The target is a methylmalonyl-CoA epimerase from a Chloroflexota bacterium, possibly a single domain of the protein, and the binder is a nanobody. All structures are model-generated, and every effect on binding is predicted by evaluating those interfaces rather than measured.

Target sequence: MKVEKVDHISIAVRDLEAAVERWQAMLGLQVARRYRDEEGEKINVAQFQVGETIIELMEPTSPDSEVQKFLDRRGEGIMLLSLRVEDCKQALQELQGKGAVVIDQEPRRFGEARFGFVHPKSFNGVLLELISGT

Starting nanobody: QVQLQESGGGLVQAGGSLRLSCAASGSLDDDMRAGWYRQAPGKQRELVAAIFIFWFSRYANSVKGRFTISRDNAANTVYLQMNSLKPEDTAVYYCNVIEFVGPTKKYEYWGQGTQVTVSS

The two are predicted to dock like this:
Amino acid sequence: MKVEKVDHISIAVRDLEAAVERWQAMLGLQVARRYRDEEGEKINVAQFQVGETIIELMEPTSPDSEVQKFLDRRGEGIMLLSLRVEDCKQALQELQGKGAVVIDQEPRRFGEARFGFVHPKSFNGVLLELISGT
Amino acid sequence: QVQLQESGGGLVQAGGSLRLSCAASGSLDDDMRAGWYRQAPGKQRELVAAIFIFWFSRYANSVKGRFTISRDNAANTVYLQMNSLKPEDTAVYYCNVIEFVGPTKKYEYWGQGTQVTVSS
Repeated sequence: MKVEKVDHISIAVRDLEAAVERWQAMLGLQVARRYRDEEGEKINVAQFQVGETIIELMEPTSPDSEVQKFLDRRGEGIMLLSLRVEDCKQALQELQGKGAVVIDQEPRRFGEARFGFVHPKSFNGVLLELISGT
Repeated sequence: QVQLQESGGGLVQAGGSLRLSCAASGSLDDDMRAGWYRQAPGKQRELVAAIFIFWFSRYANSVKGRFTISRDNAANTVYLQMNSLKPEDTAVYYCNVIEFVGPTKKYEYWGQGTQVTVSS
């Protein structure tokens, strides 16, 4: 695979609007995009464009959200690092062939995006996401 | 050196529920992958559900919304709650744990299996 760029860094927060207000006021950032994914990842998202990458704030919309479970165990903070690749499925298969424990053998979908996670033990404790179609 | 013992299997009517338990003889930690697999007669063993770190779970499409994997590390136990059971869920269910000893080196542990039979 070829890693094209850091697509985004996702930060788990308990209150999205409070966090957005703080990041805008303290750093002079402006929210570039917002979205909600109730059926898939069960999150509300606000994104800041920072150069060629995105800082993404996420709050859970349900107790079943993986973001809620992260908050319960780790508190607020950086949850994942997302790297853009040309083909997410092929990249996950390549990592699995190299001995990584792939969480999502079939990529998840959001719009045109395809994404999947790799177990943090394979990358120094970092929850790595591979994403394509962004 | 983790030994795994499944329990909770049995015969159940379609639409019923069962809870499988997998007791581990060694310590489970948050970084270990735990999973449930099943094998029906004449078929290959297939992944049913896995929990990778405390907050990530994955399910086979055929069980999504009906089955829930969980674990209690203080009790050294992995669970599979099976609701709305169908005859197609009939299989031997195996518990699996992966212990990481490096980024690409891991040990796999398997239980001996527990039979689940769903009658119409």

The site spans a charged helical face (E66, K69, F70, R73, R74), nonpolar residues in loops and strands (M79, V101, I103, F117, L127), and a rim including G99, D104, H119, K121 and S122. Numbering is sequential along each chain and follows no antibody scheme. Substitutions are always in the binder, and each round is compared with the parent, the best design so far.

Round 1 tests D30→H + I53→E. In CDR1, D30 forms a salt bridge with target R73, while I53 in CDR2 rests against target H119 and P120. Predicted affinity is lowered relative to the parent. The variant cannot be placed reliably, but removing an ion pair or putting charge into a packing contact could be responsible.

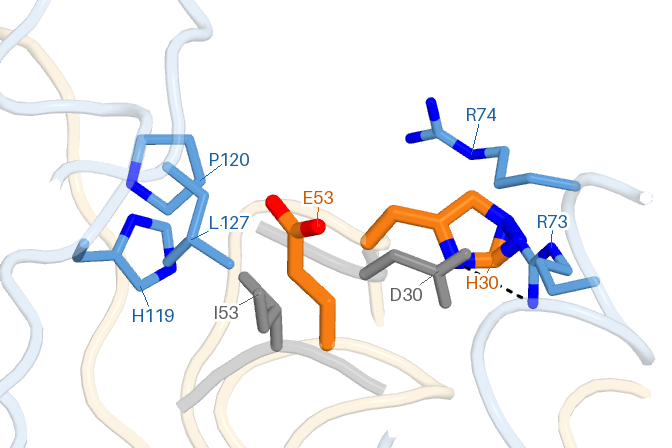
D30→H + I53→E near target R73, H119 and P120, with old side chains gray, new ones orange and target residues blue. These views use one predicted model apiece and draw its polar contacts as dashes; the discussion ignores those that don't recur across predictions.

Round 2 makes D31→L + I53→L. D31 pairs with target K121 and makes a backbone hydrogen bond to H119, which binder I53 also touches. Predicted affinity falls, and the pose is uncertain. Leucine cannot pair with lysine, a plausible cost, although the reshaped side chain at 53 may contribute.

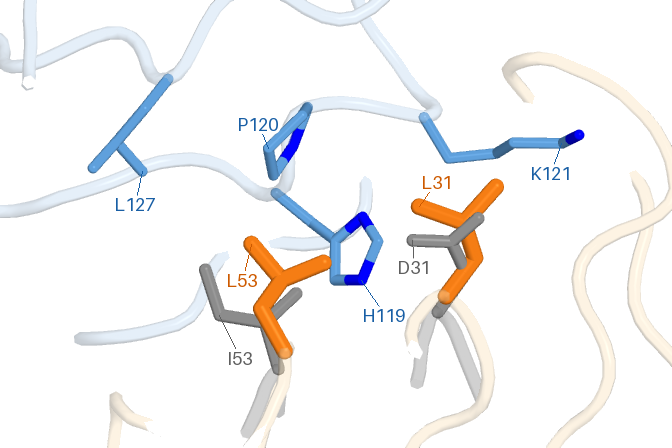
D31→L + I53→L beside target H119, P120 and K121.

Round 3 changes CDR3 with T104→L + K106→Y. T104 lies against target G99; K106 hydrogen-bonds to that glycine's backbone and touches V101. The variant's computed affinity comes out ahead, and it becomes the parent. L104 now covers target G99 and A100, while Y106 keeps the V101 contact without the hydrogen bond. Together they probably suit this small, nonpolar stretch better than the polar originals.

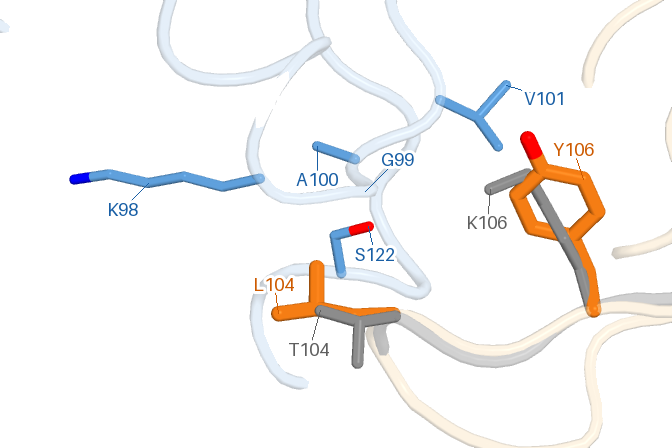
T104→L + K106→Y along target G99, A100 and V101.

Round 4 combines F52→Y + I53→T + S57→D in CDR2. F52 nestles among target V101, I103 and H119, I53 meets H119 and P120, and S57 grazes E66. The combination seems to hurt predicted binding badly, leaving no dependable pose. A hydroxyl may fit poorly in the nonpolar patch, and aspartate may repel target E66.

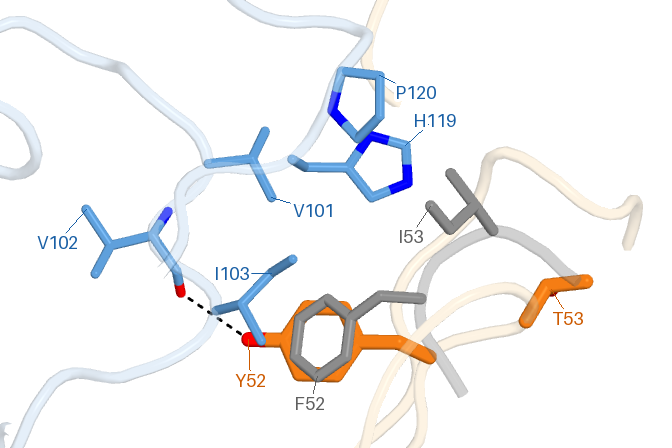
F52→Y + I53→T near target V101, I103 and H119.

Round 5 introduces F54→T + R58→K + F100→P. F54 leans on target R73; R58 bridges target E66 and D104 and lies against I103 and R108; F100 covers target V101, H119 and K121. The prediction is a probable large impairment, with placement unresolved. Two rings disappear, lysine lacks arginine's broad hydrogen-bonding head, and proline may distort CDR3, so no single cause stands out.

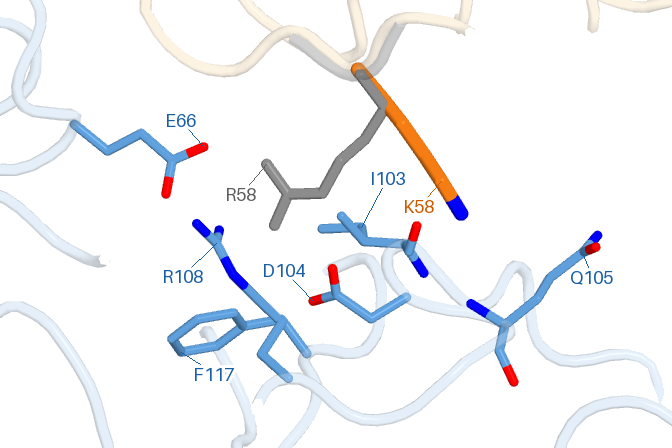
R58→K, laid onto the earlier design's pose, with target E66, D104 and R108.

Round 6 tries I53→V + S57→W, where I53 contacts target H119 and P120 and S57 only brushes E66. The variant is expected to bind much more weakly than the parent. Its contacts cannot be assigned, but a bulky tryptophan may crowd the neighboring helix.

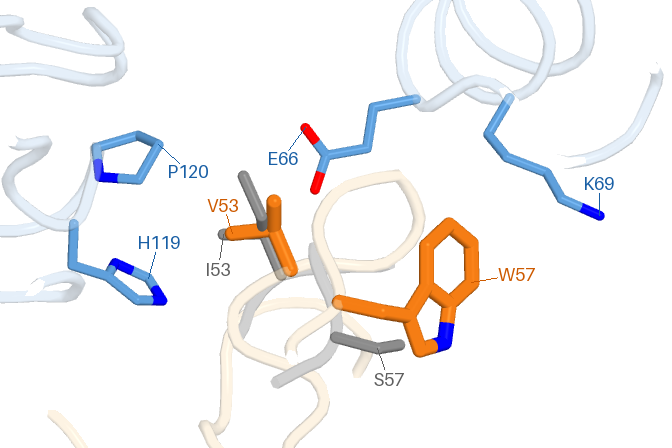
I53→V + S57→W near target E66, K69, H119 and P120.

Round 7 applies I53→T + F56→I + S57→T. I53 sits against target H119 and P120, F56 against E66, I103, F117 and L127, and S57 just within reach of E66. Predicted affinity is raised, and all three substitutions are carried forward. I56 retains only target I103 and L127, and the threonines make marginal contacts. However, binder W55 trades target R74 for M79 and L127, while binder F54 picks up R74. The smaller side chains may let these rings settle more favorably.

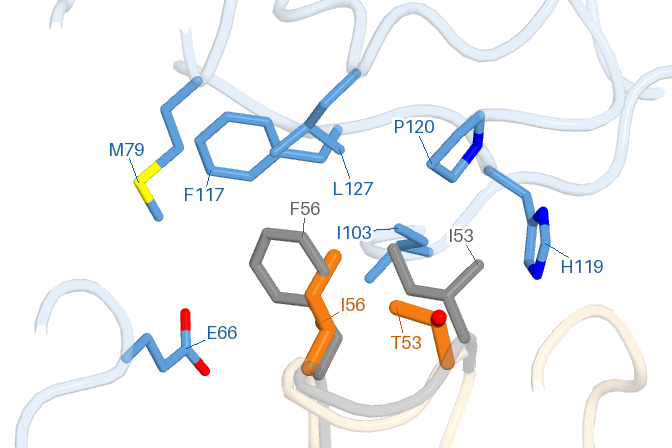
F56→I + I53→T with target M79, I103, H119 and L127.

Round 8 tests D31→G + I98→L + L104→Y. D31 engages target H119 and K121, I98 skims target V101, and L104 covers target G99 and A100. Predicted affinity falls steeply, and no convincing complex emerges. Glycine surrenders the salt bridge to target K121, and tyrosine may be too large at binder position 104.

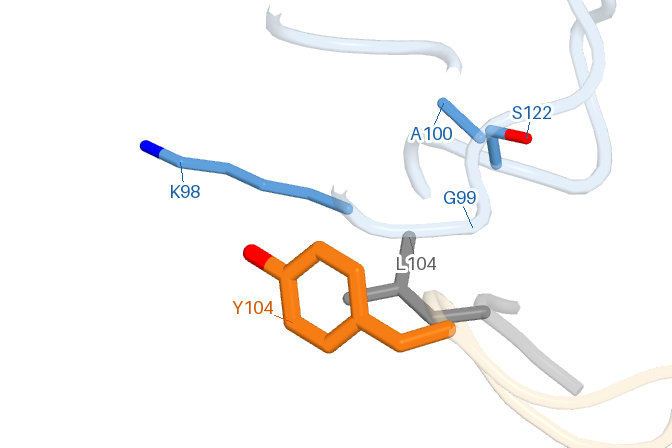
L104→Y beside target K98, G99 and A100.

Round 9 makes D30→F + F52→M + F100→M. D30 pairs with target R73, and both phenylalanines press on target V101 and H119. Computed affinity comes out far behind the parent's. The pose is undetermined, but flexible methionines may replace flat rings poorly, and an ion pair is removed as well.

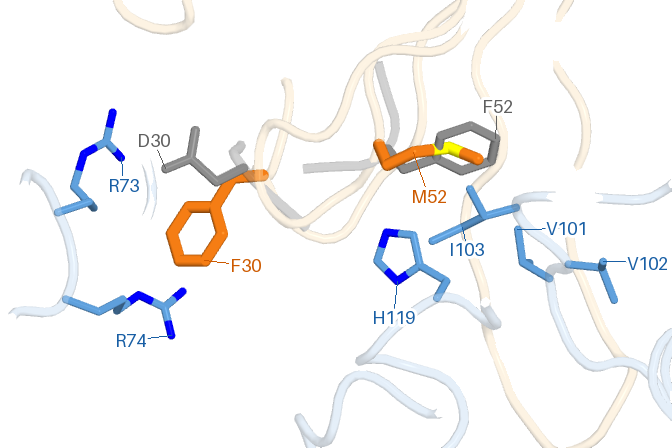
F52→M + D30→F, laid onto the earlier design's pose, near target R73, V101 and H119.

Round 10 introduces F54→I + T57→S. F54 lies along target R73 and R74, whereas T57 scarcely reaches E66. The pair seems to hurt predicted binding severely and gives no trustworthy placement. Isoleucine offers these arginines neither an aromatic face nor a countercharge, making it the likelier, though unproven, cause.

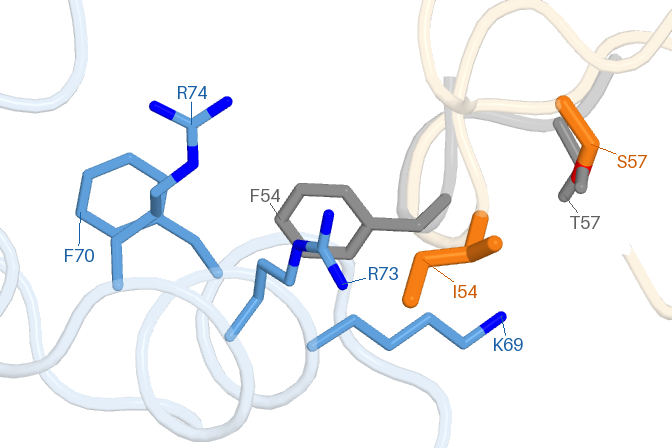
F54→I + T57→S near target K69, F70, R73 and R74.

Round 11 pairs F52→L + F100→W. Both original rings contact target V101 and H119, with F52 also reaching I103 and F100 reaching K121. A large impairment is predicted, with no settled pose. Shrinking one side chain while enlarging the other may spoil their fit on this shared surface.

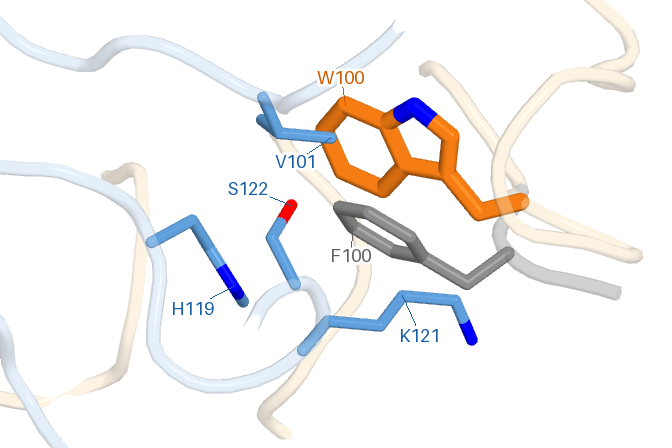
F100→W beside target V101, H119 and K121.

Round 12 combines W55→H + I56→Y + R58→H. W55 spans target E66, K69, F70, M79 and L127; I56 touches I103 and L127; R58 bridges E66 and D104. Much weaker binding is expected, and the model finds no reliable arrangement. Histidine probably supplies neither tryptophan's nonpolar area nor arginine's reach and steady charge.

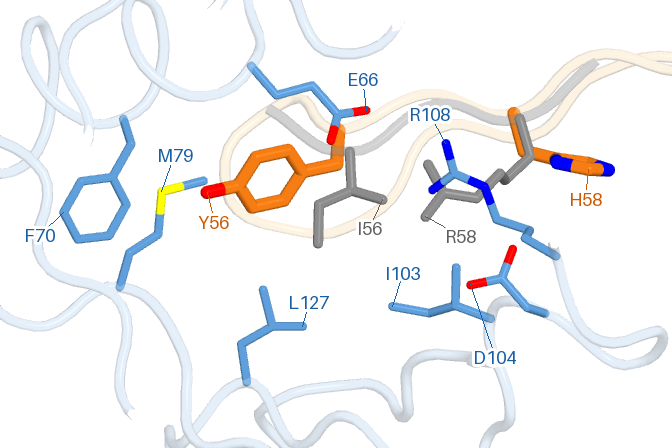
R58→H + I56→Y, laid onto the earlier design's pose, near target E66, I103, D104 and L127.

Round 13 tests F54→D + L104→V, replacing the residues that contact target R73 and R74, and target G99 and A100, respectively. Predicted affinity is greatly lowered. With the pose uncertain, the contacts offer no explanation; aspartate could in principle complement the arginines.

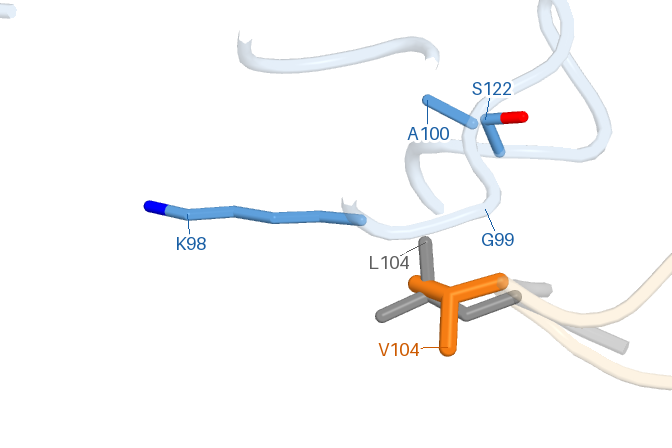
L104→V beside target K98, G99 and A100.

Round 14 makes D31→N + L104→F. D31 holds target K121 and H119, and L104 rests on target G99 and A100. Predicted affinity drops sharply, without a credible pose. Asparagine keeps aspartate's shape but not its charge, which may matter beside lysine; alternatively, the new ring may fit poorly.

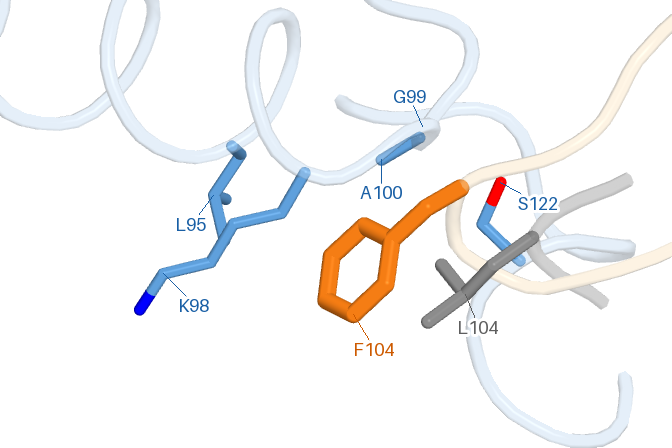
L104→F, laid onto the earlier design's pose, near target K98, G99 and A100.

Round 15 changes CDR1 with R33→A + A34→V. R33 hardly touches target V101, and A34 has no persistent target contact. Computed affinity comes out ahead, making this variant the parent. Neither new residue contacts the target steadily; binder W55 regains target R74, and binder D31 loses its backbone hydrogen bond to H119. These shifts do not clearly explain the gain, which may reflect better support for the loops.

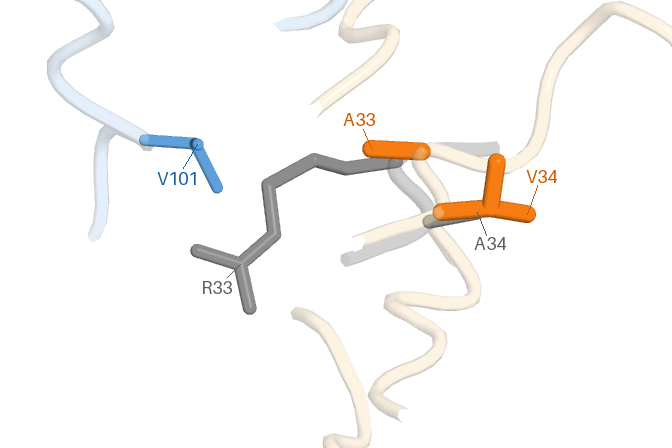
R33→A + A34→V with target V101.

Round 16 tries F52→L + I56→M. F52 contacts target V101, I103 and H119, and I56 contacts I103 and L127. The substitutions seem to hurt predicted binding greatly. L52 keeps target I103 and the backbone hydrogen bond to H119 but no longer packs against V101 or H119. M56 adds target E66, and binder W55 loses R74. The surface left uncovered by the missing ring is a likely cost.

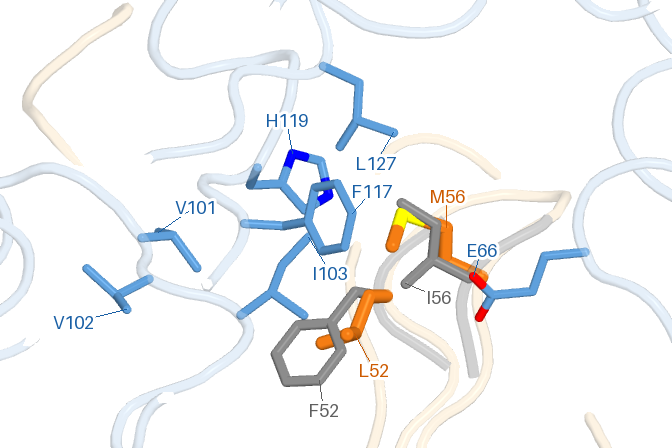
F52→L + I56→M among target E66, V101, I103, H119 and L127.

Round 17 introduces F54→Q + R58→Y. F54 adjoins target R73 and R74, and R58 forms salt bridges with target E66 and D104. The prediction is a probable severe impairment, with the binder's position unresolved. Tyrosine cannot balance those acids, and glutamine gives up the ring against the arginines.

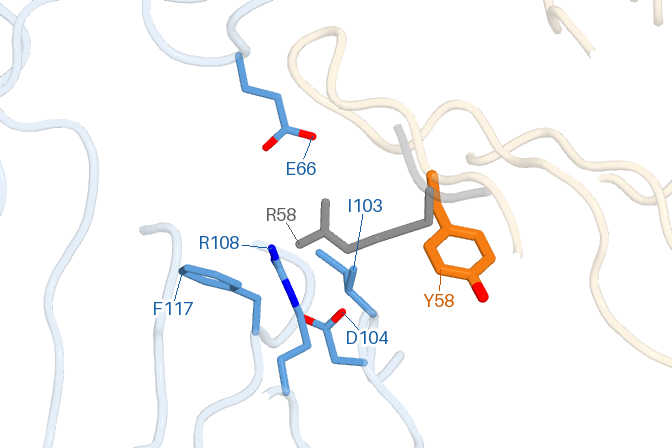
R58→Y, laid onto the earlier design's pose, near target E66, D104 and R108.

Round 18 applies F54→D + L104→V to the parent now carrying A33 and V34. Here F54 contacts target R73 and R74, and L104 contacts target G99. Binding is expected to be on par with the parent, which is retained. D54 touches target R73 and forms a salt bridge with R74, and binder T53 gains target H119 and P120. Meanwhile, binder D30 loses its bridge to R73, and V104 only grazes target K98 and G99. Gains and losses may cancel. The contrast with round 13 suggests dependence on the surrounding sequence, or uncertainty in the predictions.

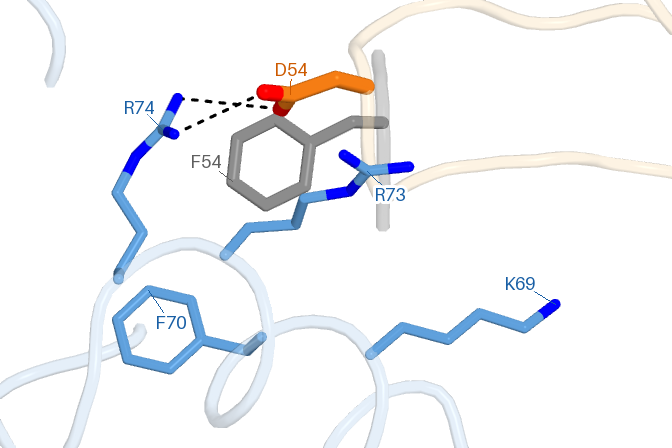
F54→D beside target R73 and R74.

The best design is the round 15 variant, carrying R33→A + A34→V + I53→T + F56→I + S57→T + T104→L + K106→Y. It is predicted to bind far better than the starting nanobody, with moderate confidence in the modelled interface.

Final sequence: QVQLQESGGGLVQAGGSLRLSCAASGSLDDDMAVGWYRQAPGKQRELVAAIFTFWITRYANSVKGRFTISRDNAANTVYLQMNSLKPEDTAVYYCNVIEFVGPLKYYEYWGQGTQVTVSS

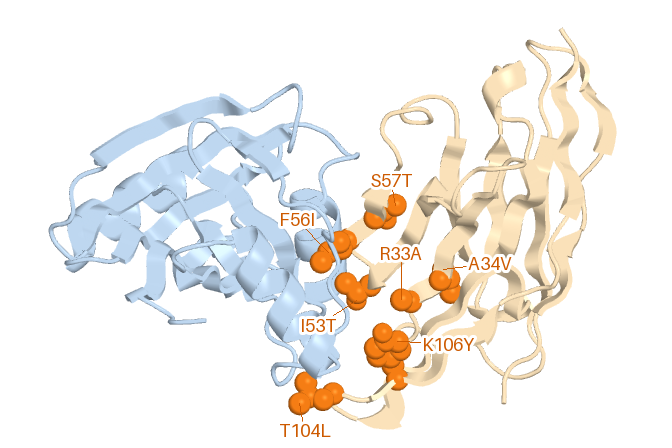
The final complex, with the target pale blue, the binder pale orange and side chains that differ from the start as orange spheres.

Because substitutions were always grouped, individual preferences remain inferences. The predictions favor a nonpolar center: binder F52 and F100 over target V101 and H119, W55 against target F70, M79 and L127, and a compact I56 beside target I103. In CDR3, they favor L104 with Y106 along target G99 and V101, while binder P103 makes a backbone hydrogen bond to target S122. Around this center they favor complementary charges, with binder D30 facing target R73, D31 facing K121, and R58 between target E66 and D104. Binder position 54 suits phenylalanine against the two arginines, with aspartate tolerated in one background. Threonines suit binder positions 53 and 57, and the A33/V34 pair helps without steady target contact. The predictions disfavor combinations that neutralize D31, replace R58, alter the rings at 52, 55 or 100, put tryptophan or aspartate at 57, or place an aromatic residue at 104.